The target is the Xcc1710-like domain-containing protein from Piscirickettsia.

Target sequence: MQFSRDIIEQKFFIRSFENNTFKINDQSYETSLLVSHDSLTPWQKTQLSELTEEDFKTLSALEVEVILLGTGAKQHFLPFHQQKILLMKGIGIEAMSTHAACKTYNILVAEGRKVAALLLMQ

Starting antibody Fv, numbered sequentially along each chain: VH: QVQLQESGPGLVKPSQTLSLTCSFSGFSDYIELLIVGWIRQPSGKGLEWLAHIMIDGATNYNPSLKSRLTISKDTSKNQVSLKITSVTAADTAVYFCARASRPLGVLRSWGQGTLVTVSS VL: DIQMTQSTSSLSASVGDRVTITCRASQSGIFAANWYQQKPGKAVKLLIYWTFLLYSGVPSRFSGSGSGTDYTLTISSLQQEDFATYFCQQNRSVPLTFGQGTKLEIK

Predicted structure:
Amino acid sequence: MQFSRDIIEQKFFIRSFENNTFKINDQSYETSLLVSHDSLTPWQKTQLSELTEEDFKTLSALEVEVILLGTGAKQHFLPFHQQKILLMKGIGIEAMSTHAACKTYNILVAEGRKVAALLLMQ
Amino acid sequence: QVQLQESGPGLVKPSQTLSLTCSFSGFSDYIELLIVGWIRQPSGKGLEWLAHIMIDGATNYNPSLKSRLTISKDTSKNQVSLKITSVTAADTAVYFCARASRPLGVLRSWGQGTLVTVSS
Amino acid sequence: DIQMTQSTSSLSASVGDRVTITCRASQSGIFAANWYQQKPGKAVKLLIYWTFLLYSGVPSRFSGSGSGTDYTLTISSLQQEDFATYFCQQNRSVPLTFGQGTKLEIK
Repeated sequence: MQFSRDIIEQKFFIRSFENNTFKINDQSYETSLLVSHDSLTPWQKTQLSELTEEDFKTLSALEVEVILLGTGAKQHFLPFHQQKILLMKGIGIEAMSTHAACKTYNILVAEGRKVAALLLMQ
Repeated sequence: QVQLQESGPGLVKPSQTLSLTCSFSGFSDYIELLIVGWIRQPSGKGLEWLAHIMIDGATNYNPSLKSRLTISKDTSKNQVSLKITSVTAADTAVYFCARASRPLGVLRSWGQGTLVTVSS
Repeated sequence: DIQMTQSTSSLSASVGDRVTITCRASQSGIFAANWYQQKPGKAVKLLIYWTFLLYSGVPSRFSGSGSGTDYTLTISSLQQEDFATYFCQQNRSVPLTFGQGTKLEIK
């Protein structure tokens, strides 16, 4: 029987994150990014502390099960009050290092999950 | 930090309905956002997932037990309940409730478990 | 249904040992597994989720890896409190299923 996760098409596969550069498919990006299975958007902020209520409202409109929050080189925690709008919409959010978010994004999309990653550079 | 506590009857007779309750504490900012699952473990055996209830009240059941299971939530009491109808000795187990997250089925916080014995 | 198999039911080890516990999925196409620790009379604890992510409060000596059908939990330097039973779990599809458990015993 033909099955292969190797032939499951992923519109955006994160190949690497090194030297503050994402390689996604055949393109390089030097900014923070918001990535989902069908969209890739530059993100203007680089630090978790810069995120505002309006940013979380924007994220809450995504049709995803979970948002992976890459917080830079080290994992930083997201306070519950910032998570609440997402959780009320049934959207999970998981903070981790940006490297871990890239790896986790690829894994969960390959499973067919509805996932977005907000990948902060620093 | 969410803390979970199971409550159950301890002893149930065959053919009766087993009723279990999961109560939550330590969650001033969490209560309306809990996703709750039930898992059981027969003595000396592995873990068996039974059911989840989602934030919006949608339910998922283990297909092998679905006709006998009902999971429900009472937000006014901060409780989730599981009922298992027509119990037999095979339903003797320690029953756990757990807080889950999306995607479905990562079981983040578990209760201590409550033993239920089905015996005549 | 996806079956998760832990072929080793028990392991003996000493404090300070590196320990690896394995788990195999019955079908390819799952890409993530979760790991739980159970001690007698205690609540079950999540250790690792989505294959490699360390849950909050879990010591860094625990790590996870794997892909496709094969998954591992590693304890880099075993401590006295780590003697317990370990379960893997898939959460790709309903029914959610666990491995049979691997009991880690003092040598």

All structures here are computed models, and the binding outcomes drawn from them are predictions rather than measurements.

Candidate 1 is heavy-chain P103L, in CDR-H3, where the proline rests against target V66 and R113. The mutation is predicted to destabilize the complex severely, and the starting design remains the incumbent. No reliable pose emerges for the variant. Proline's compact ring may both fit this spot and hold the loop in shape.

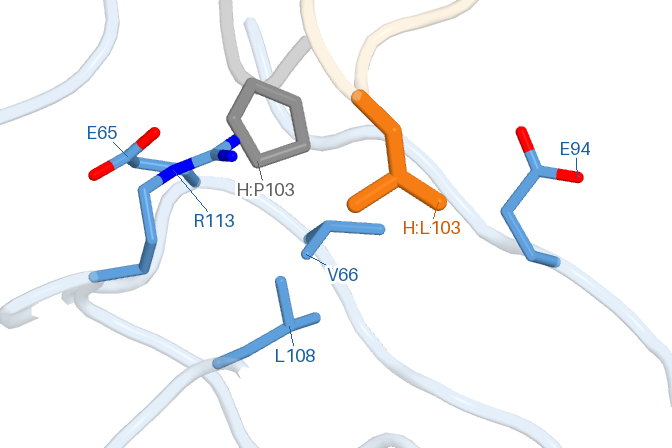
Heavy-chain P103L near target V66 and R113, with the old side chain in gray, the new one in orange and target residues in blue. The close-ups each come from a single predicted structure, whose polar contacts are dashed; only those that persist from model to model count as bonds in the text.

Candidate 2, heavy-chain E32K, reverses the charge of a CDR-H1 residue that has no steady contact with the target. It underperforms the incumbent by a wide margin in silico. Its placement is uncertain, and no lost contact explains the result, though repulsion from nearby target K84 is possible.

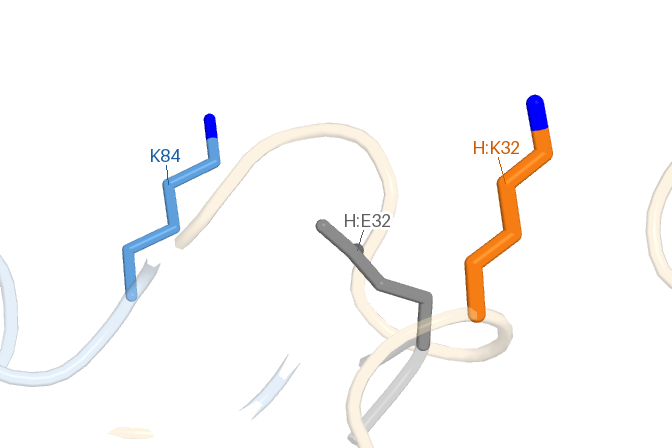
Heavy-chain E32K beside target K84.

Candidate 3 is light-chain F31E. This CDR-L1 phenylalanine lies against target A110 and E111 and makes a backbone hydrogen bond to E111. Strong destabilization is predicted, with no dependable binding geometry. A carboxylate is probably a poor neighbor for the target's nonpolar A110 and acidic E111.

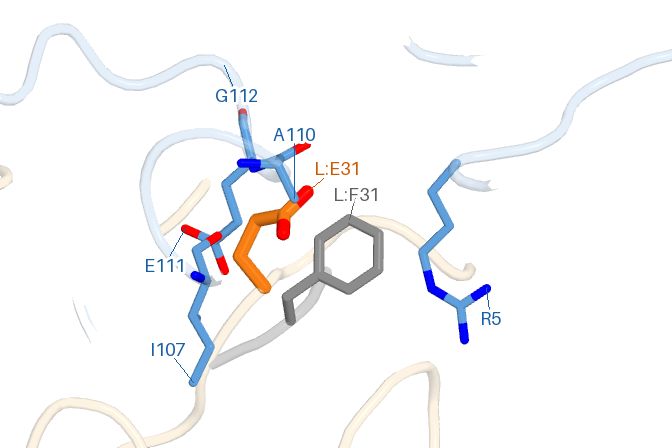
Light-chain F31E, laid onto the earlier design's pose, near target A110 and E111.

Candidate 4, heavy-chain P103G, removes the ring that meets target V66 and R113. In silico it falls far short of the incumbent and cannot be placed with confidence. Glycine offers no side chain for packing and frees the backbone, so it plausibly sacrifices both contact and loop rigidity.

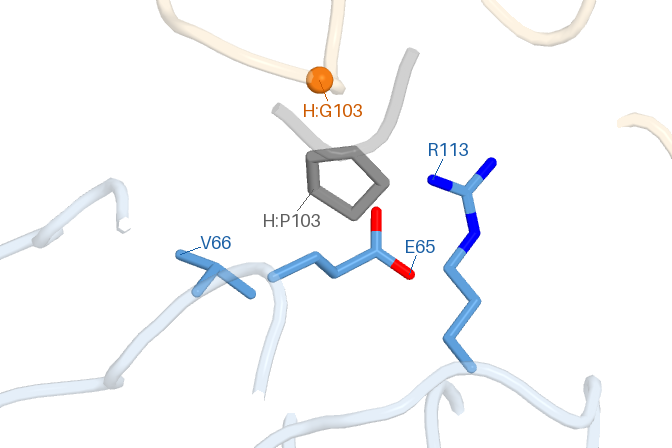
Heavy-chain P103G with target E65, V66 and R113.

Candidate 5 is heavy-chain R102Y, replacing a CDR-H3 arginine that hydrogen-bonds to the backbone of G90 in a target loop. The complex is predicted to be much less stable, and the new contacts are unresolved. Tyrosine can donate a hydrogen bond, but its rigid ring may not deliver it where the flexible arginine does.

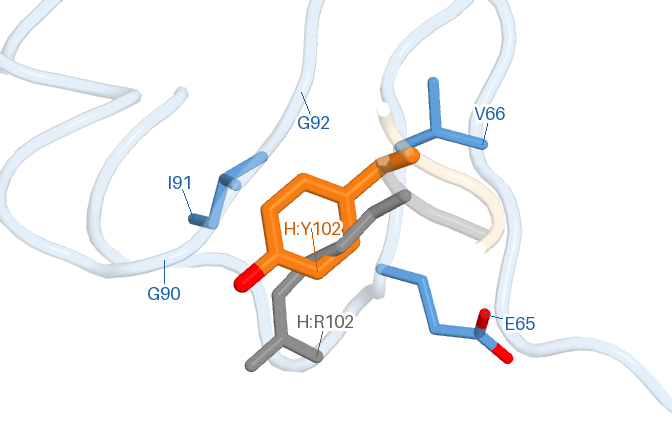
Heavy-chain R102Y near target E65, G90, I91 and G92.

Candidate 6, light-chain F31A, trims the phenylalanine on target A110 and E111 to a methyl group. It underperforms heavily in silico and yields no trustworthy pose. Alanine adds no charge and could still form the backbone hydrogen bond, which suggests that nonpolar bulk matters here.

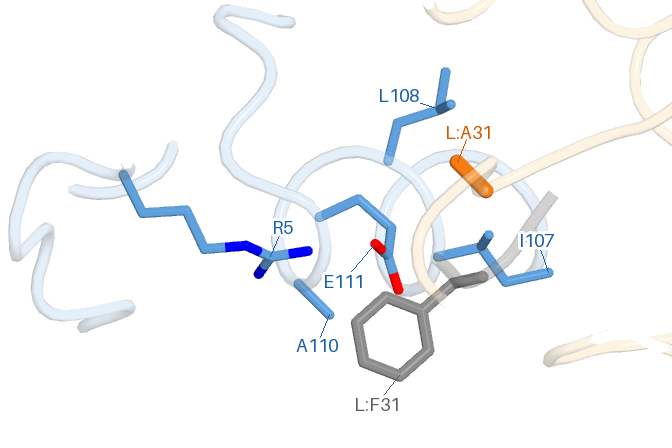
Light-chain F31A with target I107, A110 and E111.

Candidate 7 is light-chain L53Q, in CDR-L2, where the leucine touches target M96. This mutation is predicted to destabilize the complex sharply. The pose is uncertain, but a polar amide is likely a poor substitute for leucine against a greasy methionine.

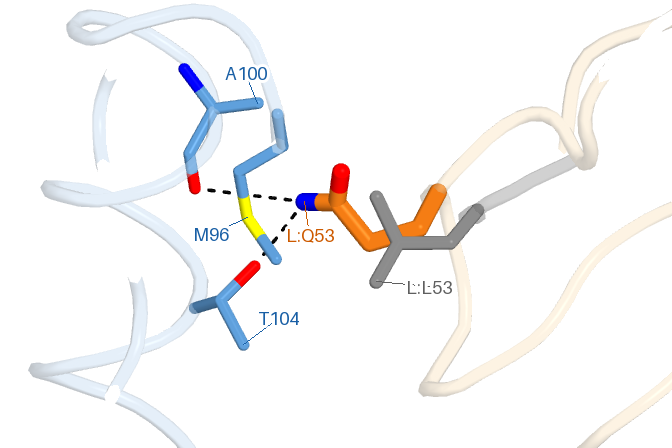
Light-chain L53Q with target M96, A100 and T104.

Candidate 8, heavy-chain P103D, puts an acid in place of the proline contacting target V66 and R113. The incumbent far outperforms it in silico. No convincing pose supports a salt bridge to target R113, and losing the ring while bringing charge beside a valine may cost too much.

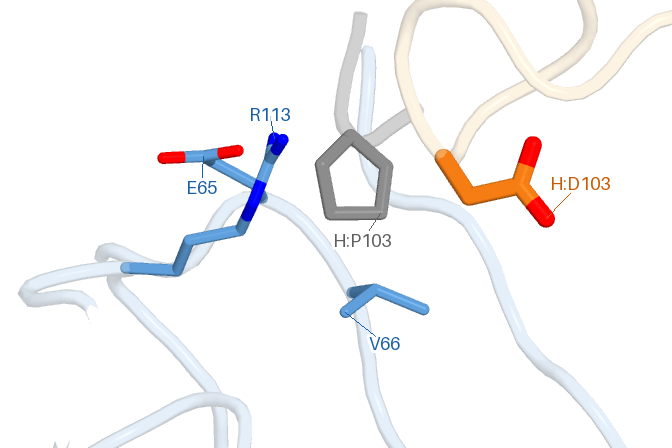
Heavy-chain P103D with target E65, V66 and R113.

Candidate 9, heavy-chain P103R, swaps the same proline, against target V66 and R113, for a long cation. The prediction is again a large loss of stability without a settled pose. Since leucine, glycine, aspartate and arginine all fare badly, proline's shape and backbone constraint seem more important than charge.

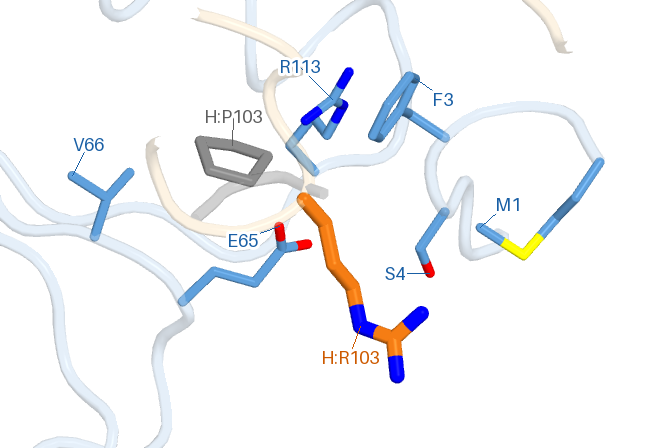
Heavy-chain P103R among target residues including F3, E65, V66 and R113.

Candidate 10 is heavy-chain Y30K, at a CDR-H1 tyrosine that leans on target F80. It underperforms markedly in silico, leaving the starting design as the incumbent. Its contacts cannot be assigned, but trading an aromatic ring for a charge probably suits this hydrophobic patch poorly.

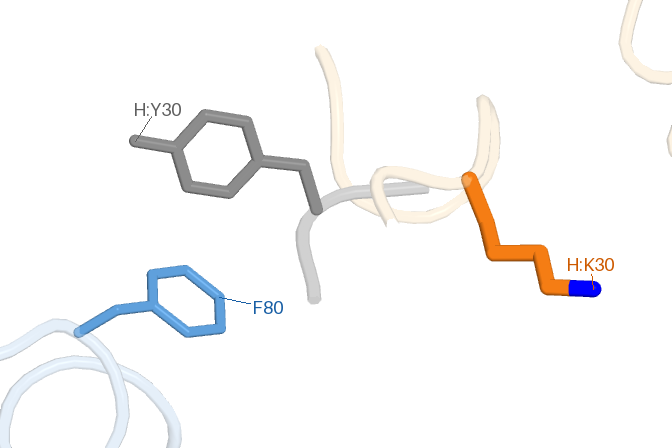
Heavy-chain Y30K, laid onto the earlier design's pose, beside target F80.

Candidate 11, light-chain F31I, exchanges the phenylalanine on target A110 and E111 for a branched aliphatic residue. It is predicted to stabilize the complex and becomes the incumbent. The isoleucine only grazes target E111, while neighboring light-chain I30 gains contact with target A110. Isoleucine may retain the nonpolar bulk that alanine and glutamate lack while letting the loop settle differently against the helix.

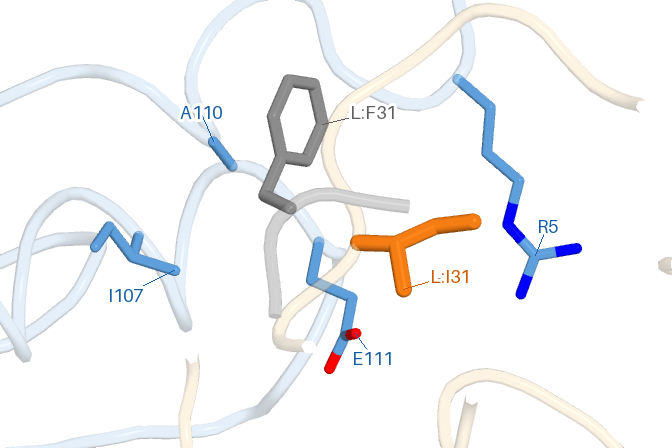
Light-chain F31I with target I107, A110 and E111.

Candidate 12 adds heavy-chain R102H to this incumbent, in which the arginine hydrogen-bonds to the target G90 backbone and lies along G90 and I91. It greatly underperforms in silico and is dropped. No reliable pose is found. Like tyrosine, histidine presumably cannot reproduce arginine's reach, and it is mostly uncharged at neutral pH.

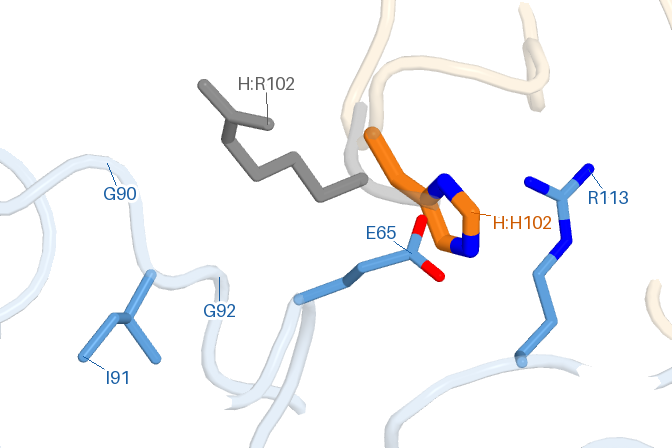
Heavy-chain R102H, laid onto the earlier design's pose, near target G90, I91 and G92.

Candidate 13, light-chain I30V, takes one carbon from the CDR-L1 residue touching target I107 and A110. It outperforms the incumbent in silico and is carried forward with light-chain F31I. Valine touches the same target residues, so the contacts do not explain the gain. The smaller side chain may simply fit with less strain.

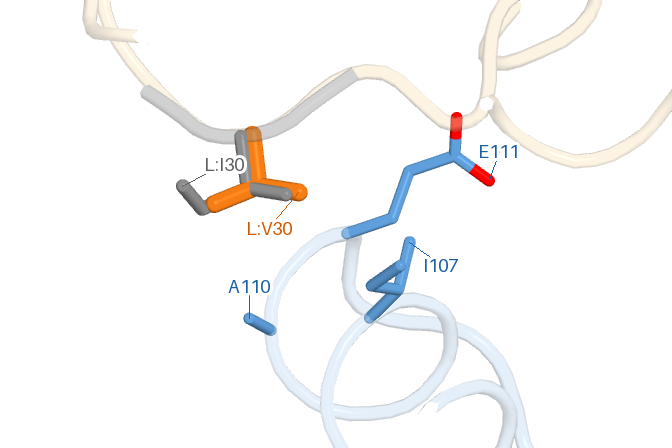
Light-chain I30V with target I107, A110 and E111.

Candidate 14 is heavy-chain I31Y, at a CDR-H1 position with no persistent target contact. The mutation is predicted to stabilize the complex and joins the incumbent. The tyrosine lies across K84, L87 and M88 on a target helix. Heavy-chain D29 gains packing against target F80 and K84 and a salt bridge to K84, while heavy-chain Y30 and L33 lose contact with F80. The larger ring probably covers surface that isoleucine cannot reach, though the rearranged neighbors may also contribute.

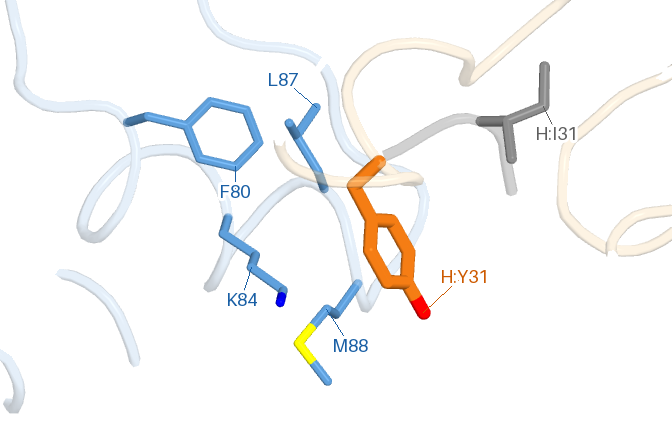
Heavy-chain I31Y, with the old binder laid onto the new pose, beside target F80, K84, L87 and M88.

Candidate 15, light-chain L53I, substitutes an isomer for the leucine that now contacts target M96 and T104. It underperforms in silico, and the incumbent stands. Isoleucine only brushes target M96, A100 and T104. Branching closer to the backbone appears to loosen the fit, so shape likely matters here as well as hydrophobicity.

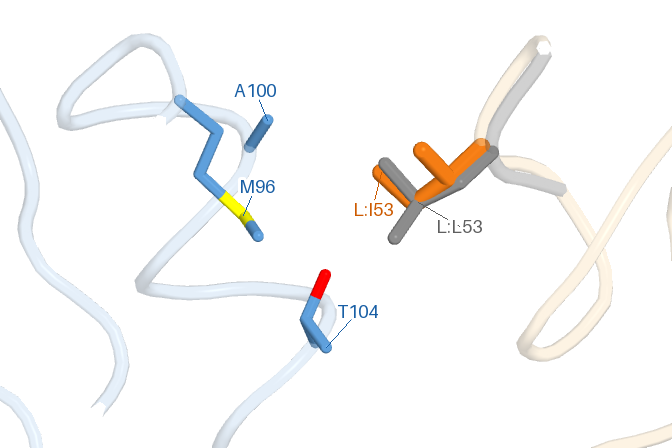
Light-chain L53I with target M96, A100 and T104.

The best design combines heavy-chain I31Y with light-chain I30V/F31I. It far outperforms the starting design in silico, and its interface is modeled with confidence.

Final sequence: VH: QVQLQESGPGLVKPSQTLSLTCSFSGFSDYYELLIVGWIRQPSGKGLEWLAHIMIDGATNYNPSLKSRLTISKDTSKNQVSLKITSVTAADTAVYFCARASRPLGVLRSWGQGTLVTVSS VL: DIQMTQSTSSLSASVGDRVTITCRASQSGVIAANWYQQKPGKAVKLLIYWTFLLYSGVPSRFSGSGSGTDYTLTISSLQQEDFATYFCQQNRSVPLTFGQGTKLEIK

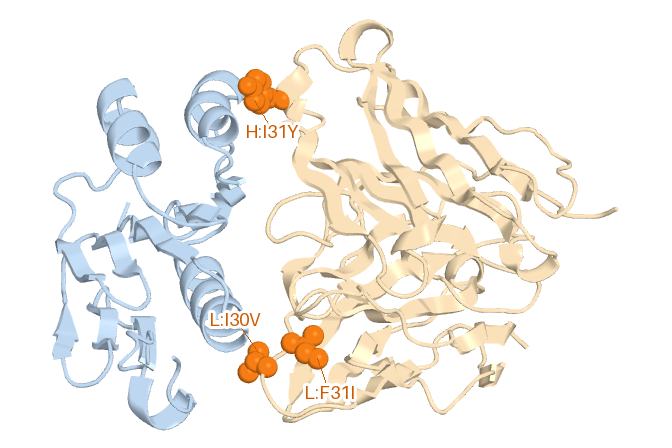
The whole final complex, with the target in pale blue, the binder in pale orange and the side chains that differ from the start as orange spheres.

The predictions favor a binder that covers this target's nonpolar surfaces with closely fitted side chains. In CDR-H1, that means heavy-chain Y31 on target K84, L87 and M88, with acidic heavy-chain D29 pairing with K84 and heavy-chain E32 against F80. In CDR-H3, it means heavy-chain R102 reaching the target G90 backbone and heavy-chain P103 against target V66 and R113. Aliphatic residues are preferred at light-chain V30, facing target I107 and A110, at light-chain I31 beside it, and at light-chain L53, facing target M96 and T104.

Other modeled contacts are untested by mutation. The aromatic light-chain W50 and F52 cover the target helix around T104, heavy-chain R108 and light-chain Y49 make polar contacts with target E94, and light-chain A32 and N91 form backbone hydrogen bonds to target E111 and R113, respectively.

The predictions disfavor replacing heavy-chain P103, putting rings at heavy-chain 102, or putting lysine at heavy-chain 30 or 32. They also argue against a tiny or acidic residue at light-chain 31 and a polar or beta-branched one at light-chain 53.